The target is the HTH La-type RNA-binding domain of LHP1 from Cryptococcus neoformans var. grubii serotype A. The site is a mostly helical surface near the domain's N-terminus, with adjoining loops.

Target sequence: VPNLDPLRFYVLGQVEYYFSMQNLAMDFFLRQQMDSEGWIDIAMIASFNRIKSLTPETSIVRECMILSNYLEVREDKVRLSGAESHRWVLP

The binder is a 124-residue nanobody, starting as: QVQLQESGGGLVQPGSSLRLSCAASGFDFGESFMHWVRQAPGKGPEWVSSIALVGSVTNYATSVKGRFSISRDNPSKTLYLQMNSLRPEDSAVYYCARSPDYIGLFDIEFLDYRGQGTQVTVSS

Predicted structure:
């Protein structure tokens, strides 16, 4: 697997962290942004300070999300893929 | 009191394998990008590999790609480097490091080093 350029390495790594079990177990703000099917606006993720410090371009964030085996991208939204997609949705 | 403590080095023959460990404490390991850097006598530091927070995104120096494998176990706050098919040119002190909070940093001189390193010597 080829290396990612540094920008995409950091963006993808940070985004996967937000959607990790380590983060989601305690990140109620992010879980509040999920719709009933687990979808969140990519623009919301791109607005986070750690992501904004890397890039102002939501399109780069979207491109990185598509590379992830953990995430599913549809139009302008993102969620955990597969069986985990609804796990963290708040009641 | 950030601490990083490398271990697992040794004297081995070419073709051998070693697994390095880096025990971390005093910071949020799971929120840190982690790196391995090595330094041979009389040379500057050389970046070896990096791993993102969750562990699925990794990068390697051309000289080690295909032979080395970086991994992390966030519950135990431990970073690893599996080194296979070792060569004499892999001989160095190996250090683990974390990225600073400012993520735009792509220069190994600005990484956060805290340990004494672990010596790897590959000789016939």

Every structure and outcome here comes from computational prediction; none has been measured. Numbering is sequential along each chain and follows no antibody scheme.

At the start, the binder's CDR1 rests on target F9, Y10, G13 and Y17. CDR2 stretches from target N3 across F9 to E16 and Y70, and CDR3 meets target P6 and Y10. All substitutions are in the binder, and each mutant is built from and compared with the parent sequence, the best design so far.

Problem: Is the G30S/E31D mutant better, worse or the same as the parent sequence?

Solution: About the same in predicted binding. The shorter D31 gives up a hydrogen bond and packing with target Y17 but forms a salt bridge with target R50, which may compensate. Binder S30 only grazes the surface.

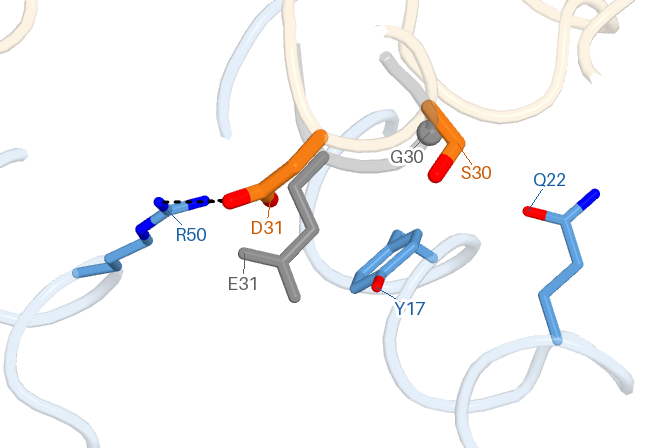
G30S and E31D near target Y17, Q22 and R50, with old side chains gray, new ones orange and target residues blue. The close-ups each come from a single predicted structure, whose polar contacts are dashed; the text follows the consensus of the predictions, so the two can differ.

Problem: Is there any binding benefit from A52M with V54N?

Solution: None; predicted binding is far worse. Binder A52 originally lies near target F9 and G13, and V54 rests against target E16, Y17 and Y70. The mutant cannot be placed reliably. Methionine may crowd the helix, or polar asparagine may spoil the packing.

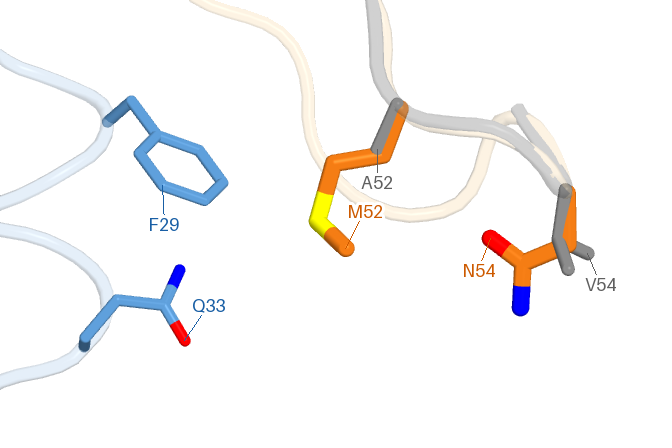
A52M and V54N with target F29 and Q33, the old binder laid onto the new pose.

Problem: If we make L53F and V54I, do we lose affinity?

Solution: No, predicted affinity is roughly kept. The larger F53 retains target Y17 and spreads onto G13 and Q14. However, binder I54 leaves that tyrosine and binder F33 and S50 lose some packing, so the changes may cancel.

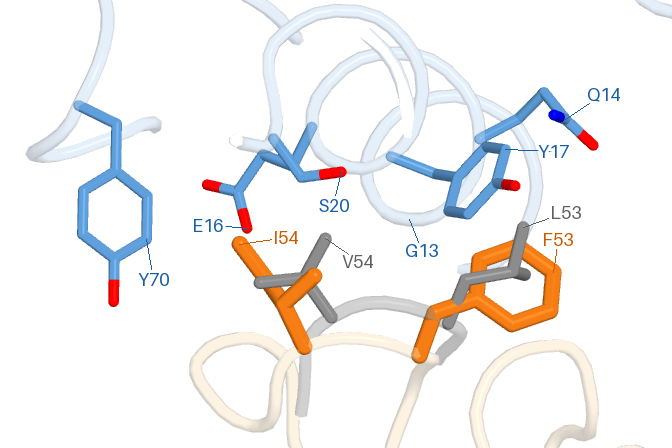
L53F and V54I near target G13, Q14, E16, Y17 and Y70.

Problem: Might the E31D/N59V mutant be expected to bind more poorly?

Solution: Yes, poorer binding is expected. Binder D31 again trades target Y17 for R50. Valine at 59 keeps target F9 but loses target N3 and cannot make asparagine's hydrogen bond to the target L4 backbone. Since E31D is tolerated alongside G30S, N59V is the likelier cause.

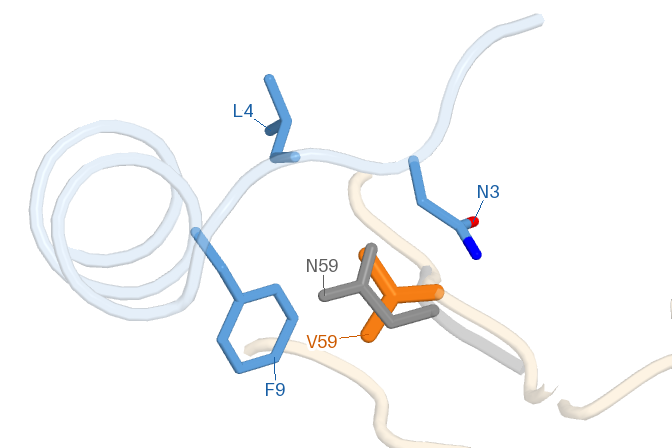
N59V near target N3, L4 and F9.

Problem: What verdict would you give L53F with I103P?

Solution: Unfavourable; modelled binding drops sharply. Binder F53 adds target Q14 to its Y17 contact, but P103 loses isoleucine's packing against target Y10 and finds no stable partner. Proline's constrained backbone may also distort CDR3, though its effect is not isolated.

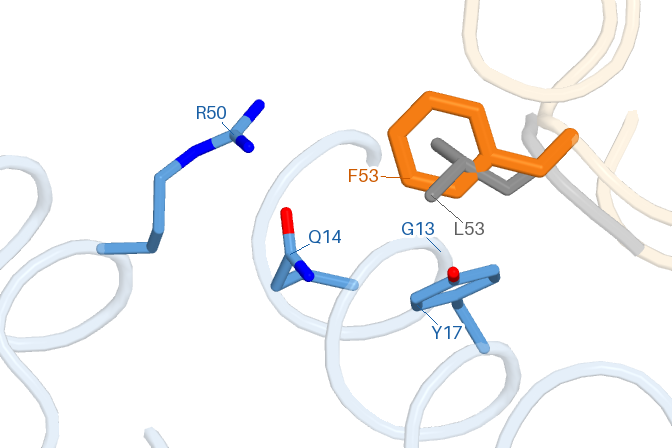
L53F near target G13, Q14, Y17 and R50.

Problem: Is A52I with N59V better, worse or the same?

Solution: Far worse, by prediction. No dependable binding arrangement emerges, so new contacts cannot be read. Extra bulk beside target F9 and G13 could contribute, as could removing the hydrogen bond from binder N59 to target L4.

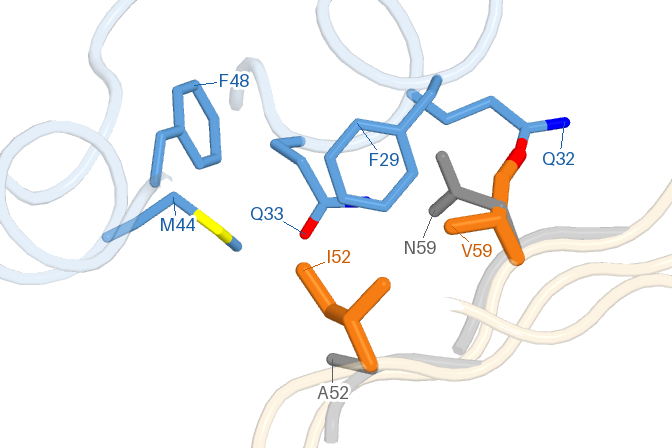
A52I and N59V with target F29, Q32, Q33, M44 and F48, the old binder laid onto the new pose.

Problem: Does S50I bring any binding benefit?

Solution: None. It is a severe predicted liability. Binder S50 sits against target F9, and this substitution alone leaves the binder's placement uncertain. Isoleucine often suits an aromatic neighbour, but there is probably too little room for its branched side chain.

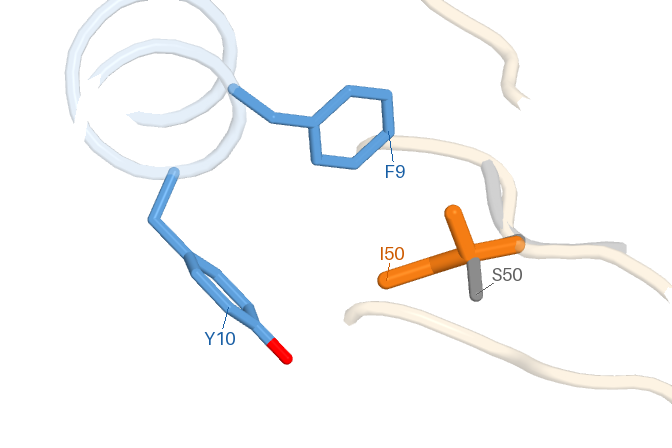
S50I with target F9 and Y10.

Problem: If we make V57L, do we lose affinity?

Solution: No, computed affinity holds about level. The longer leucine keeps target F9 and L12 and reaches L4. Elsewhere, polar contacts come and go: binder E31 gains target R50, while binder S56 loses its hydrogen bond to target E16.

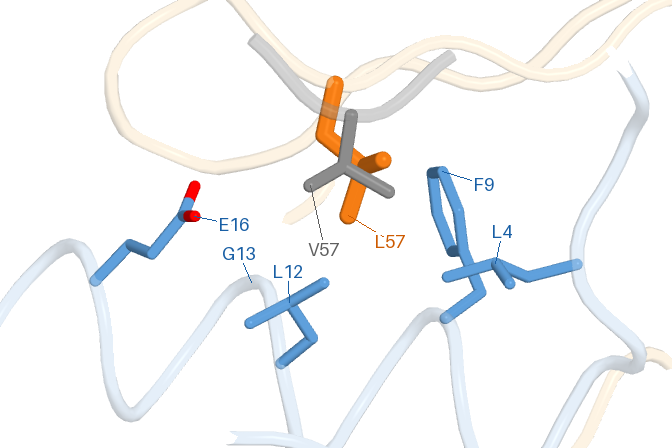
V57L near target L4, F9 and L12.

Problem: Might the S56H mutant bind more poorly?

Solution: No; similar binding is expected. Like serine, histidine hydrogen-bonds to target E16 and leans on target Y70, apparently doing the same job. The starting design remains the parent sequence.

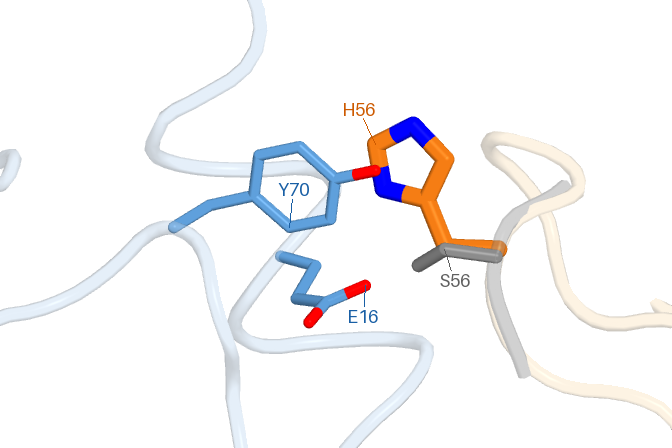
S56H near target E16 and Y70.

Problem: What verdict would you give S56H and V57L together?

Solution: Favourable; predicted binding goes up. Binder L57 reaches target L4, while H56 keeps the hydrogen bond to target E16 and now packs against it too. Neither substitution helps alone, so histidine may preserve a polar anchor that serine loses beside leucine. This mutant becomes the parent sequence.

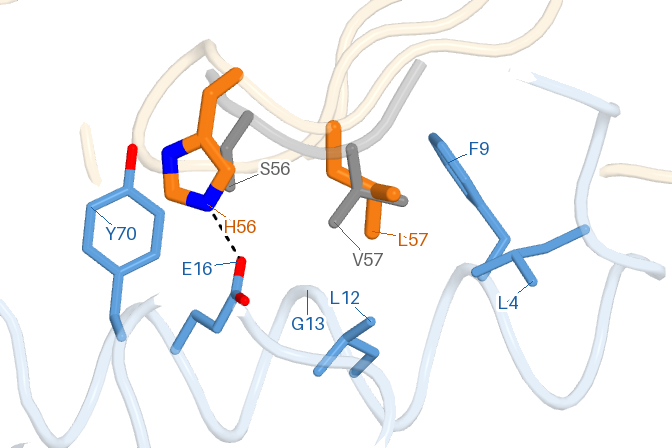
S56H and V57L near target L4, F9, L12, E16 and Y70.

Problem: Is G30Q with E31V better, worse or the same?

Solution: Probably worse, according to the prediction. Binder V31 still lies against target Y17 but, lacking a carboxylate, loses the hydrogen bond to it and the salt bridge to target R50. Binder Q30 merely brushes the target and seems to offer little in return.

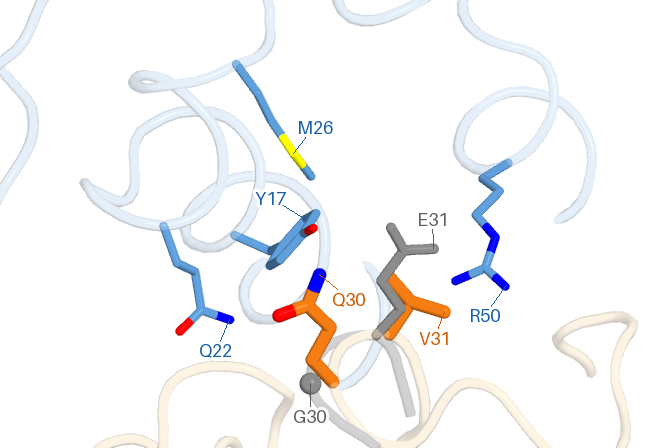
G30Q and E31V near target Y17, Q22, M26 and R50.

Problem: Is there any binding benefit from G30F with T58K?

Solution: No predicted benefit, and no clear harm. Before and after, binder position 30 only skims target Y17, and position 58 target N3 and F9, which may explain the tolerance. Binder H56 shifts its hydrogen bond from target E16 to Y70.

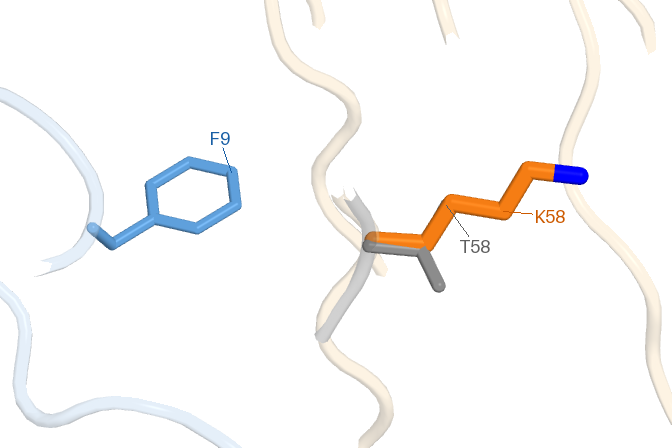
T58K near target F9.

Problem: If we make E31V alone, do we lose affinity?

Solution: No, modelled affinity is about the same. Valine keeps the packing on target Y17 but drops the polar links to target Y17 and R50. New backbone hydrogen bonds, from binder G30 to target Q22 and binder D101 to target R50, may compensate. This points to G30Q in the earlier probable decline.

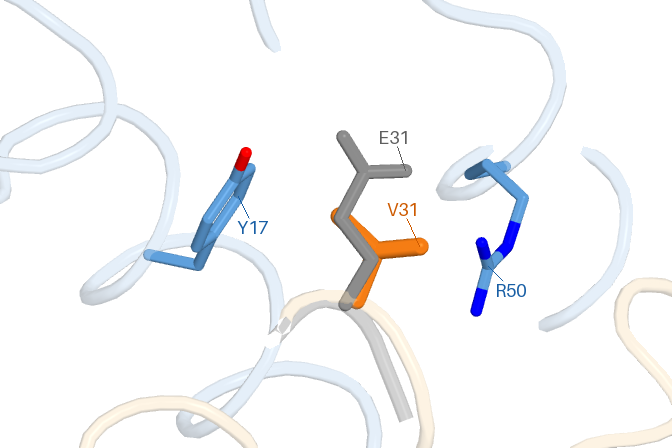
E31V near target Y17 and R50.

Problem: Might the L53F/H56S mutant bind more poorly?

Solution: Yes, far poorer binding is expected. Binder S56 holds target Y70 but loses E16, and binder L57 slips off target L4. Phenylalanine at 53 contacts only target Y17, as leucine does. Breaking the H56/L57 pairing is a plausible cause, though L53F may share the blame.

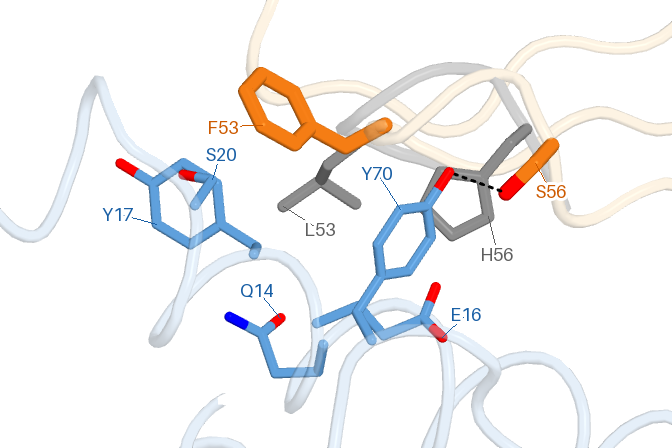
L53F and H56S near target Q14, E16, Y17 and Y70.

Problem: What verdict would you give E31V with L53P?

Solution: Favourable; computed binding rises. Both positions pack against target Y17 before and after, position 31 sheds its polar contacts, and binder V54 gains target E16. E31V alone is neutral, so proline seems to matter, by itself or with valine, perhaps by holding CDR2 in a suitable shape. Both substitutions join the parent sequence.

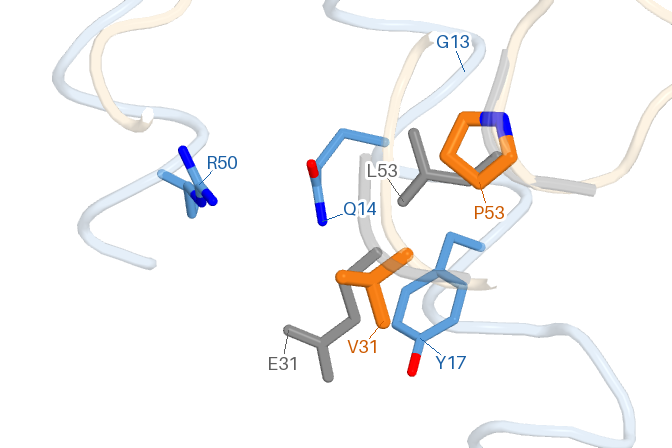
E31V and L53P near target G13, Q14, Y17 and R50.

Problem: Is D101Q with F106M better, worse or the same?

Solution: Much the same in predicted binding. Binder position 101 exchanges a backbone hydrogen bond to target R50 for packing against it. Methionine at 106 covers target P6, F9 and Y10 as phenylalanine does, suggesting that a flexible hydrophobic chain can replace the ring.

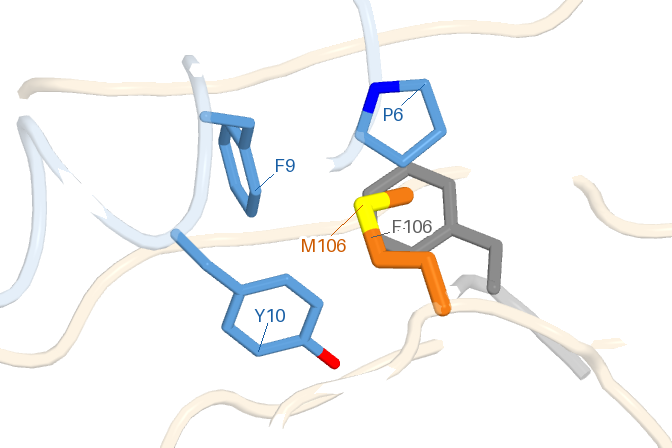
F106M near target P6, F9 and Y10.

Problem: Does F106I offer any binding benefit?

Solution: Neither benefit nor harm is predicted. The smaller isoleucine loses target P6 but keeps F9 and Y10, while binder Y102 picks up target R50. Again, an aromatic ring seems optional here.

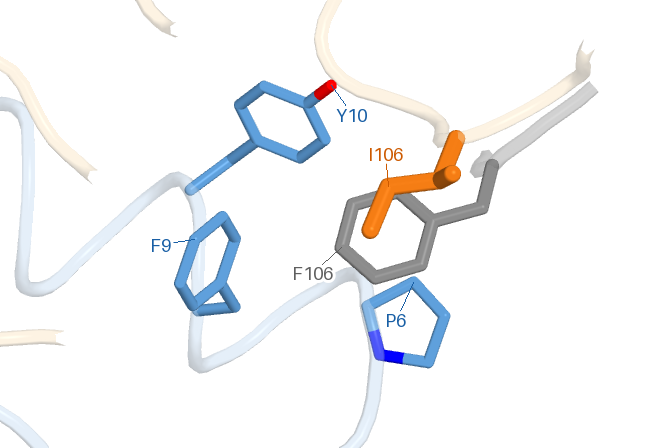
F106I near target P6, F9 and Y10.

Problem: If we make L57I and I103V, do we lose affinity?

Solution: Yes, predicted affinity falls. Binder I57 keeps target F9 and L12 and adds E16, while the shorter V103 keeps target Y10 and L54 but loses R50. Either altered branching at 57 or reduced reach at 103 could be responsible.

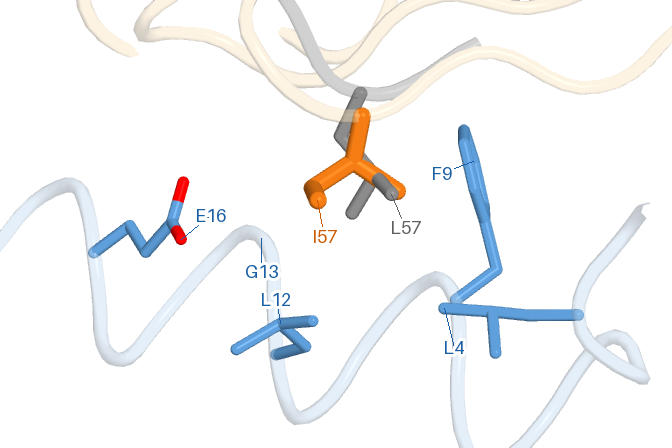
L57I near target L4, F9, L12 and E16.

Problem: Might the A52S mutant bind more poorly?

Solution: No; it is expected to bind better. Serine, like alanine, makes only glancing contact with target F9 and G13, so its own contacts do not explain the gain. A subtle loop adjustment may help, since binder P53 now reaches target G13 and binder K65 hydrogen-bonds to target N3. A52S is carried forward.

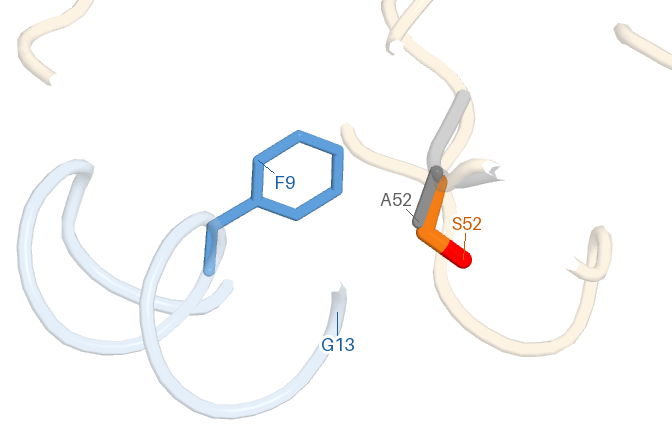
A52S near target F9 and G13.

The best design overall carries E31V, A52S, L53P, S56H and V57L. It is predicted to bind far better than the starting nanobody, with a confidently modelled interface.

Final sequence: QVQLQESGGGLVQPGSSLRLSCAASGFDFGVSFMHWVRQAPGKGPEWVSSISPVGHLTNYATSVKGRFSISRDNPSKTLYLQMNSLRPEDSAVYYCARSPDYIGLFDIEFLDYRGQGTQVTVSS

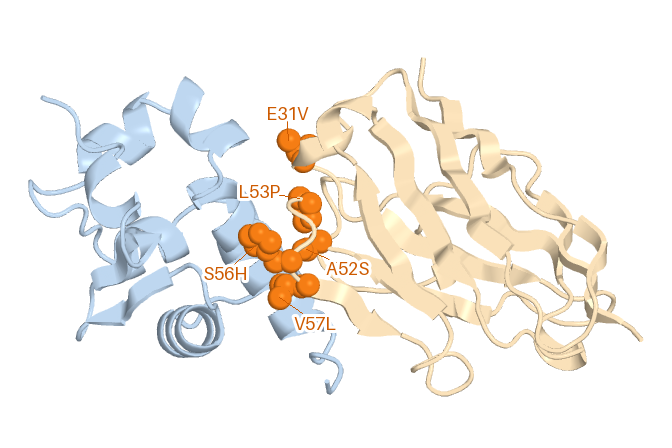
The whole final complex, with the target pale blue, the binder pale orange and side chains that differ from the start as orange spheres.

The predictions favour a binder that fits CDR2 closely along the target helix from F9 to Y17. That means small side chains at binder positions 50 and 52, where serine does best among those tried, and P53 beside V31 and V54 on target Y17. Binder H56 and L57 work as a pair, with histidine engaging target E16 and Y70 and leucine covering hydrophobic target L4, F9 and L12.

Around this core, the favoured design retains binder F33 over target F9, Y10 and G13, and a hydrogen bond from binder S99 to target Y10. Binder N59, Y60 and K65 hydrogen-bond to the target's N-terminal loop. Binder position 106 accepts several hydrophobic side chains, and position 31 needs no charge.

The clearest thing to avoid is bulk at binder position 50. Evidence from paired substitutions also argues against enlarging position 52 much beyond serine, removing the N59 amide, reverting H56, or replacing I103 with proline or valine.